Designing a minibinder against the endoribonuclease YbeY

Our target is YbeY from Bacteroidales, a member of a family of bacterial enzymes involved in ribosomal RNA maturation.

Here is its sequence, which may cover just one domain: MIRFEVIDATFNLRRKIAIKNWINEIILRKNRKTGSVNYLFASDPYVLNVNRQFLGHDYYTDIITFDTSDYESPGAVNCQSDRLSADIVISLDTVLANSESYGSTFSNELYRVMAHGILHLLGYDDHSESDIVEMRKAEDEALGLLQHFGLGDDQCYIPSSPLTTNR

The site spans a helix, several strands and the loops nearby. The helix presents the target's Tyr46, Val50, Phe54 and Leu55. The strands contribute hydrophobic Leu40, Ile64, Phe66 and Val89 along with acidic Glu5 and Asp87, and a loop adds Tyr71.

We start from this helical binder of 80 residues: SMSKEEMKREIARLAEEARRAARELEKNANTEERRGLIPYAYRAIFRAGLALLAKKVSAHILRNALRHLRYVLRRAEELQ

A model of the two together, with the target as the first chain:
Amino acid sequence: MIRFEVIDATFNLRRKIAIKNWINEIILRKNRKTGSVNYLFASDPYVLNVNRQFLGHDYYTDIITFDTSDYESPGAVNCQSDRLSADIVISLDTVLANSESYGSTFSNELYRVMAHGILHLLGYDDHSESDIVEMRKAEDEALGLLQHFGLGDDQCYIPSSPLTTNR
Amino acid sequence: SMSKEEMKREIARLAEEARRAARELEKNANTEERRGLIPYAYRAIFRAGLALLAKKVSAHILRNALRHLRYVLRRAEELQ
């Protein structure tokens, strides 16, 4: 099951069913099955505050991805070890900044970041130049699938106010 | 079932236990199992922070924070 949650930000993700089907297809093409995948959308100031108060260090620059395959799912012990369960935190401010830096739409960058989190948990990395090339190739393949789900050129969120905390 | 307030109190209590467990694991990280649990402990503490600092929080976020904390504390007990 794939879930989308927003915490301490004004953000309204559109096309959730199509995006779930798209994420599931990415996982299936890598010979895995979808377990419990949770996307949490938050602002950088909020995530930084949580890190400072609970972990004692500055941490806010990237998507936070975490493999939870060992303790999912309610009511089922995995019969197969190939299920991918994950918690993925996405900074909306980072997505916006990246889209502006690359000259892409916010929606296109959001899709890229969502795919990147899944691919990272599937074993892709970005340490070496060859790892970076392979990750980019996998991201481009994932983005190429968007049209099969009626995604890509649509706004994937409805702006209501600046992407900031409610302070 | 627990109310949101009851879940927040339990999350805060278990987060303190998870901090102690994380510090113990770091001091005695002599097995792959103990070393491997350290990131899970910090993830559980992070999820607790996300849930506790929010002005409004869904029951799903609260239950997920509890799930992380209970997993880590059970595994820490099993390894000691």
């Amino acid at each position: 099951m794939i879930r989308f949650e927003v915490i301490d930000a004004t953000f309204n993700l559109r096309r959730k069913i199509a995006i779930k089907n798209w994420i599931n297809e990415i996982i299936l093409r890598k010979n895995r099955k979808t377990g419990s995948v949770n996307y949490l959308f938050a602002s950088d100031p909020y995530v930084l505050n949580v890190n400072r108060q609970f972990l004692g260090h500055d941490y806010y620059t990237d998507i936070i991805t975490f493999d939870t395959s060992d303790y999912e799912s309610p009511g089922a012990v995995n019969c197969q070890s190939d299920r991918l369960s994950a918690d993925i935190v996405i900074s909306l401010d980072t997505v916006l900044a990246n889209s502006e830096s690359y000259g892409s739409t916010f929606s296109n960058e959001l899709y890229r970041v969502m795919a990147h989190g899944i691919l990272h948990l599937l074993g892709y990395d970005d340490h070496s130049e060859s790892d970076i090339v392979e990750m980019r190739k996998a991201e481009d393949e994932a983005l190429g699938l968007l049209q099969h789900f009626g995604l890509g050129d649509d706004q994937c969120y409805i702006p209501s106010s600046p992407l900031t905390t409610n302070r | 079932s627990m109310s949101k307030e009851e879940m927040k109190r339990e999350i805060a209590r278990l987060a303190e236990e998870a901090r102690r467990a994380a510090r113990e694991l770091e001091k005695n990280a002599n097995t792959e199992e103990r070393r491997g649990l350290i990131p899970y402990a910090y993830r559980a503490i992070f999820r607790a922070g996300l849930a506790l600092l929010a002005k409004k929080v869904s029951a799903h976020i609260l239950r997920n924070a509890l799930r992380h904390l209970r997993y880590v504390l059970r595994r820490a007990e099993e390894l000691q």

Its second helix supplies most of the hydrophobic contacts, and its third makes many of the polar ones. All the structures and binding effects we discuss come from computer prediction, with no laboratory measurement behind them. Each variant is compared with the parent, meaning the best design so far, and every replacement is in the binder.

We begin with N64R, in the third helix, and predicted binding is about the same. The binder's Asn64 hydrogen-bonds to the target's Asp87, whereas arginine forms salt bridges with Asp87 and Glu72. The binder's Arg47 already pairs with Asp87, so another positive charge may add little. We keep the parent.

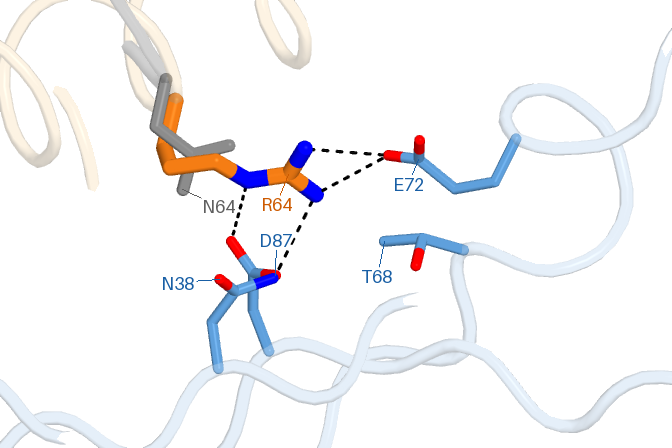
N64R near the target's Asn38, Glu72 and Asp87, with the old side chain in gray, the new one in orange and target residues in blue. Dashes in these pictures mark polar contacts in a single prediction; only those that persist from model to model count as bonds in the text.

With H68M, one turn along, predicted binding is weaker. The binder's histidine both rests against and hydrogen-bonds to the target's Tyr71 and Asp87. Methionine keeps only the packing against Tyr71, which suggests that this spot needs polar atoms as well as bulk.

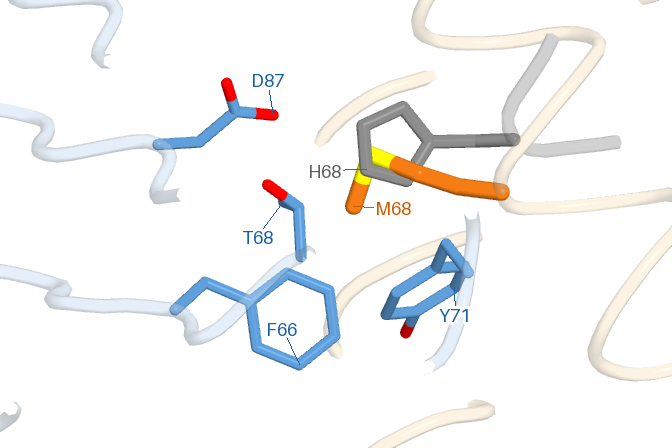
H68M with the target's Phe66, Tyr71 and Asp87.

L53W, in the second helix, makes predicted binding far weaker. The binder's Leu53 lies along the target's helix, touching Tyr46, Asn49, Val50, Gln53 and Phe54. Tryptophan may be too large to sit there, but this variant cannot be placed reliably on the target, so we have no new contacts to inspect.

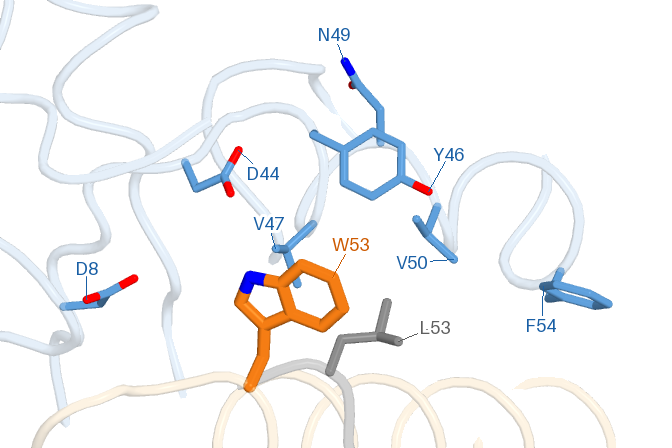
L53W with target residues including Tyr46, Asn49, Val50 and Phe54.

Y40F removes a hydroxyl from the second helix, and predicted binding weakens. The binder's Tyr40 packs against the target's Phe66 and Tyr71 and hydrogen-bonds to the backbone of Asp67. Phenylalanine only grazes Asp67 and Tyr71. The hydroxyl probably holds the ring in place.

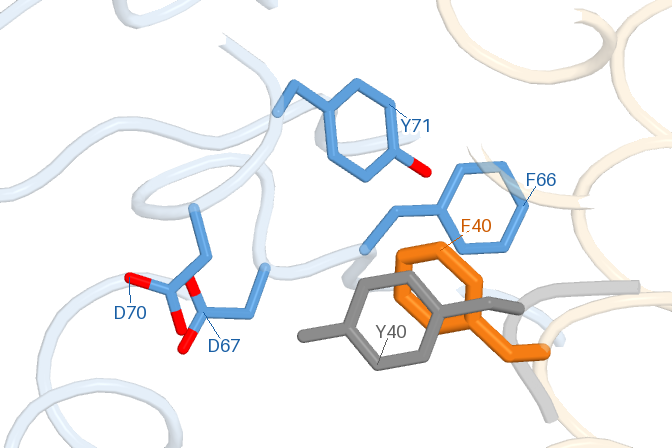
Y40F beside the target's Phe66, Asp67 and Tyr71.

For H60K, in the third helix, the prediction is again weaker binding. The binder's His60 lies against the target's Arg3 and Glu5 and hydrogen-bonds to Asn38. Lysine finds no lasting partner, even with a glutamate nearby, and the binder shifts, losing some packing against the target's Ile7, Tyr46 and Val50. A long, flexible, charged chain seems to suit this spot poorly.

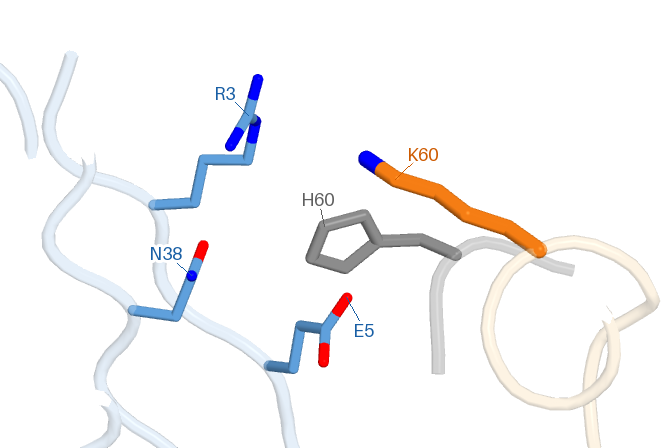
H60K with the target's Arg3, Glu5 and Asn38.

G49S, in the second helix, gives weaker predicted binding. The binder's glycine just brushes the target's Tyr46, Val50 and Phe54. Serine makes no stable contact, and the binder's Ile45 and Phe46 lose packing against the target's helix. We can infer that even a small side chain hinders the close approach of the two helices.

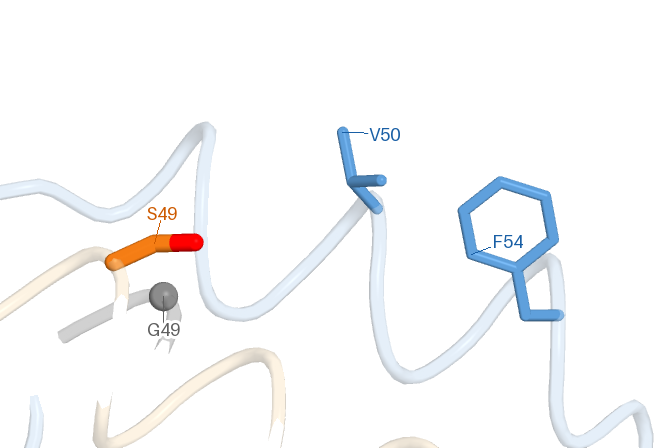
G49S opposite the target's Val50 and Phe54.

With R47Y, in the same helix, predicted binding is stronger. Arginine's salt bridge to the target's Asp87 goes, and tyrosine packs against the target's Leu40, Phe66 and Val89. The binder's Leu50 now reaches Val89 too. Covering this hydrophobic patch with a ring is apparently worth more than the charge pair. This variant becomes the parent.

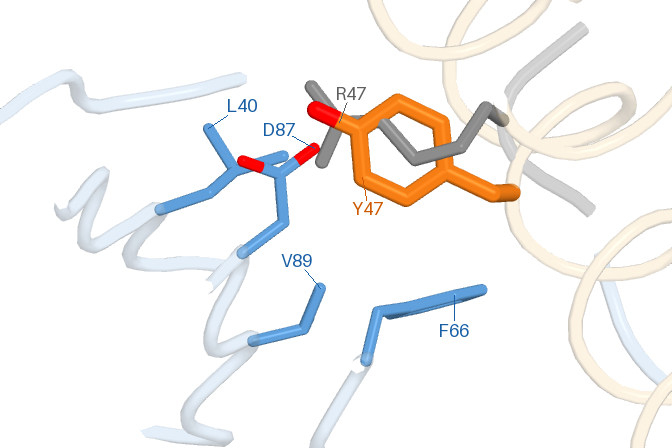
R47Y among the target's Leu40, Phe66, Asp87 and Val89.

Now we return to N64R, and on this parent it strengthens predicted binding. The binder's Asn64 has only glancing contact with the target's Asn38 and Asp87, while arginine makes a salt bridge to Asp87. The binder's Arg67 also regains its pairing with the target's Glu72. Why the different result? Plausibly, the departure of Arg47 leaves Asp87 in need of a positive partner. We carry Arg64 forward with Tyr47.

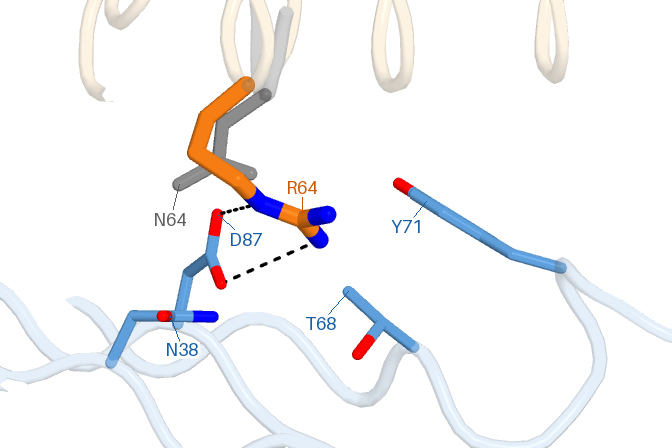
N64R with the target's Asn38, Tyr71 and Asp87.

Next come F46Y and R67Y together, and predicted binding is weaker. At binder position 46, tyrosine keeps contact with the target's Asn51, Leu55 and Ile64 and adds Phe66, but loses Val47 and Val50. At binder position 67, tyrosine still touches the target's Tyr71, but gives up arginine's hydrogen bond to that residue's backbone and the salt bridge to Glu72. A hydroxyl may be unwelcome in the largely hydrophobic pocket around the binder's Phe46, though we cannot separate the two effects.

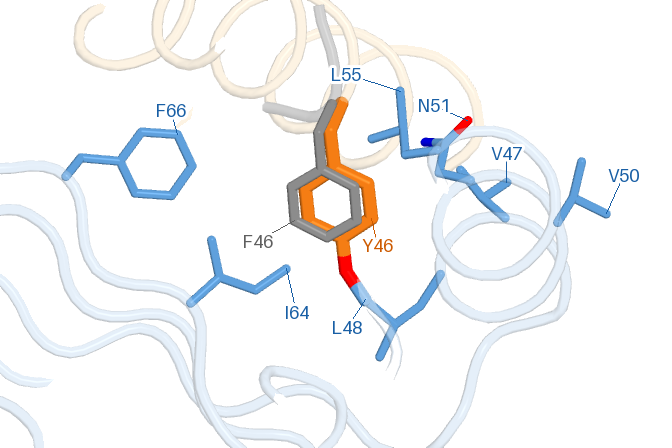
F46Y among target residues including Val47, Val50, Asn51, Leu55, Ile64 and Phe66.

R23E reverses a charge in the first helix and leaves predicted binding essentially unchanged. Neither side chain holds a contact with the target, which probably explains the indifference. The parent stays.

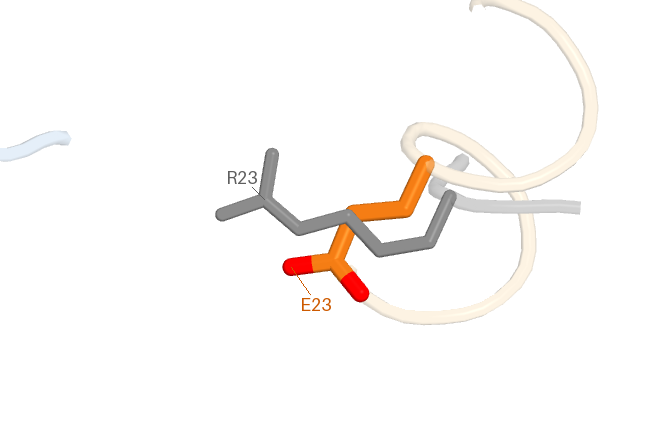
R23E, with no target residue close enough to be drawn.

Combining R23E with P39G, in the second helix, also makes little difference to predicted binding. Neither position engages the target, before or after. The binder's Tyr40 gains packing with the target's Phe66 and a hydrogen bond to its Tyr71, while the binder's Arg67 and His68 stop packing against that tyrosine. These shifts may cancel, and we keep neither replacement.

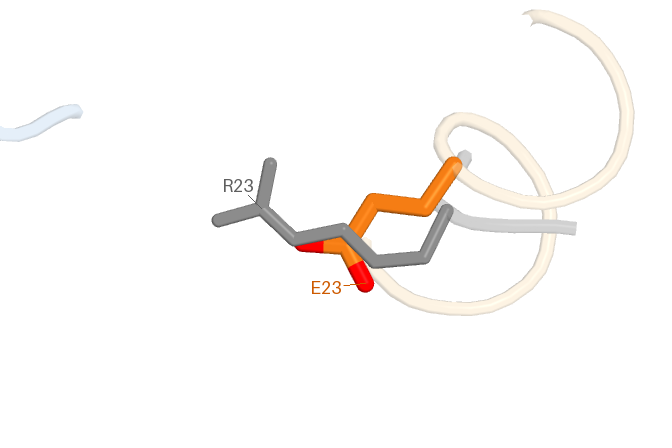
R23E in the variant that also carries P39G, with no target residue near enough to show.

When P39G is paired with R67Q, predicted binding is stronger. Gly39 itself stays clear of the target. Gln67 keeps the packing against the target's Tyr71 but loses arginine's backbone hydrogen bond and its salt bridge to Glu72. Meanwhile the binder's Tyr40 gains packing with the target's Phe66 and hydrogen bonds to Tyr71 and the Asp67 backbone. Removing the rigid proline may let its neighbor settle, but glycine brings no net gain alongside R23E, and glutamine is not tried alone. The credit goes to the pair, and both enter the parent.

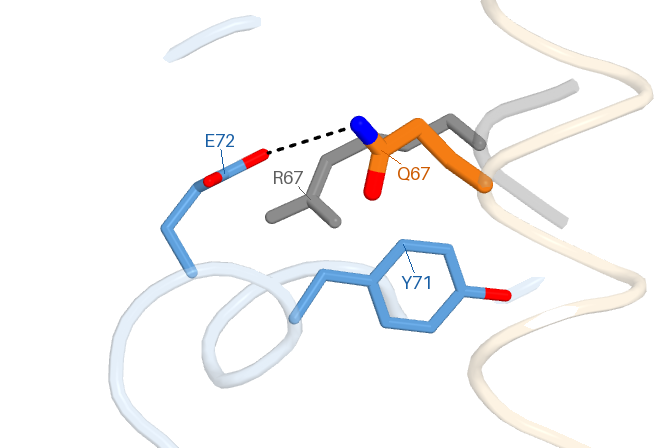
R67Q, made together with P39G, near the target's Tyr71 and Glu72.

L53D with H60S leaves predicted binding about level. Aspartate abandons leucine's packing on the target's helix and only skims Asp8, and the binder's Ile45 loses the target's Phe54 and Leu55. Serine trades histidine's contacts with the target's Glu5 and Asn38 for a hydrogen bond to Glu5. The contacts do not explain why so much lost packing costs so little. The parent stands.

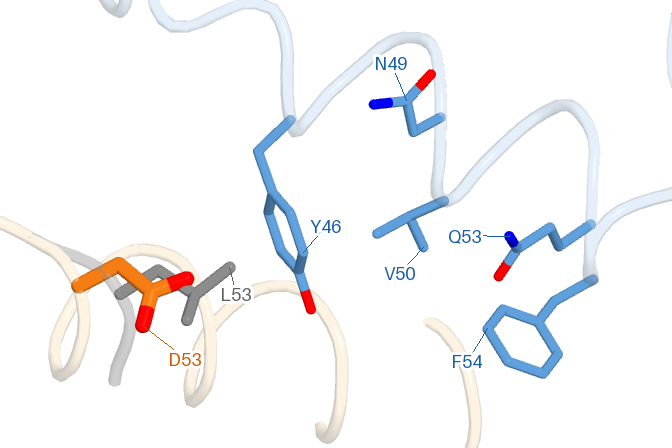
L53D, made together with H60S, facing the target's Tyr46, Val50, Gln53 and Phe54.

With L53F, predicted binding again holds steady, so the leucine stays. Of leucine's partners on the target, Tyr46, Val50, Gln53 and Phe54, phenylalanine retains only Phe54. New hydrogen bonds from the binder to the target's Asn51 and Asp70 may compensate. This position seems fairly tolerant, with tryptophan, tried on an earlier parent, the exception.

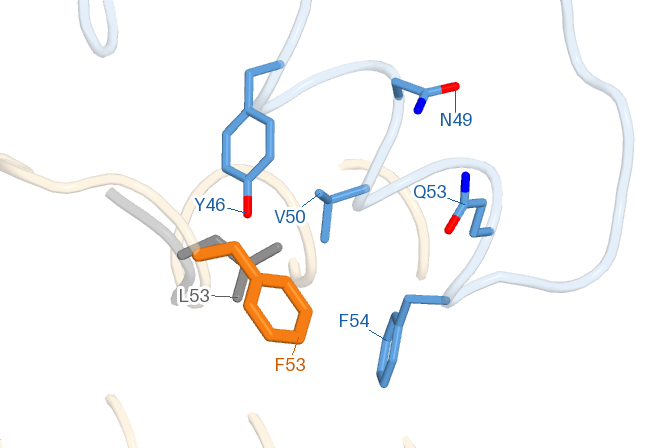
L53F facing the target's Tyr46, Val50, Gln53 and Phe54.

Y47L weakens predicted binding. The binder's tyrosine spans the target's Leu40, Phe66 and Val89, but leucine reaches only Phe66, and the binder's Tyr40 loses some of its contacts as well. Hydrophobicity alone seems insufficient, and the reach of the ring probably matters. We keep the tyrosine.

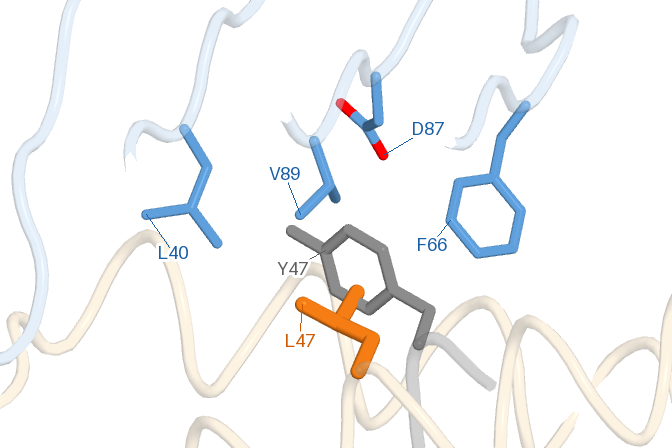
Y47L among the target's Leu40, Phe66, Asp87 and Val89.

The best design overall therefore carries P39G, R47Y, N64R and R67Q. Its predicted binding is far stronger than that of the starting design, and its interface is modelled with confidence.

Here is its sequence: SMSKEEMKREIARLAEEARRAARELEKNANTEERRGLIGYAYRAIFYAGLALLAKKVSAHILRRALQHLRYVLRRAEELQ

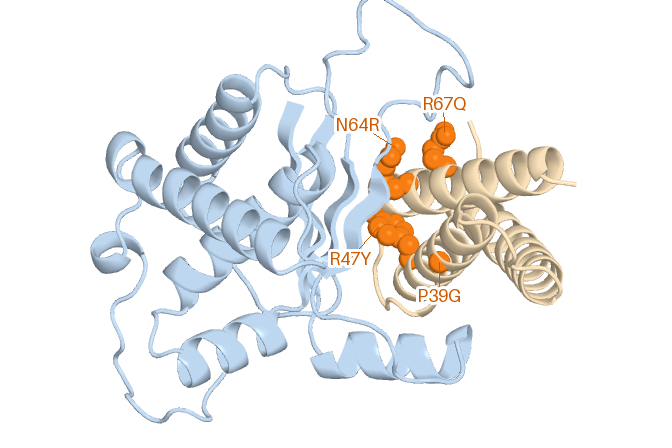
The final complex, with the target in pale blue, the binder in pale orange and the side chains that differ from the start as orange spheres.

So what does this target want? The predictions favor a hydrophobic, aromatic center on the binder's second helix: Tyr47 over the target's Leu40, Phe66 and Val89, Phe46 between the target's helix and Ile64, and Tyr40 with its hydroxyl available for hydrogen bonds. Glycine at binder position 49 appears to leave room for the target's helix. On the third helix, they favor His68 against the target's Tyr71 and Asp87, and Arg64 as the partner for Asp87 once binder position 47 is tyrosine. Gly39 and Gln67 are favored as a pair.

In the binder, the predictions argue against tryptophan at 53, lysine at 60, serine at 49, methionine at 68, phenylalanine at 40, leucine at 47, and tyrosines at 46 and 67 together. They also suggest that a salt bridge is worth only as much as its surroundings allow, so a replacement that does nothing on one parent can deserve another look on the next.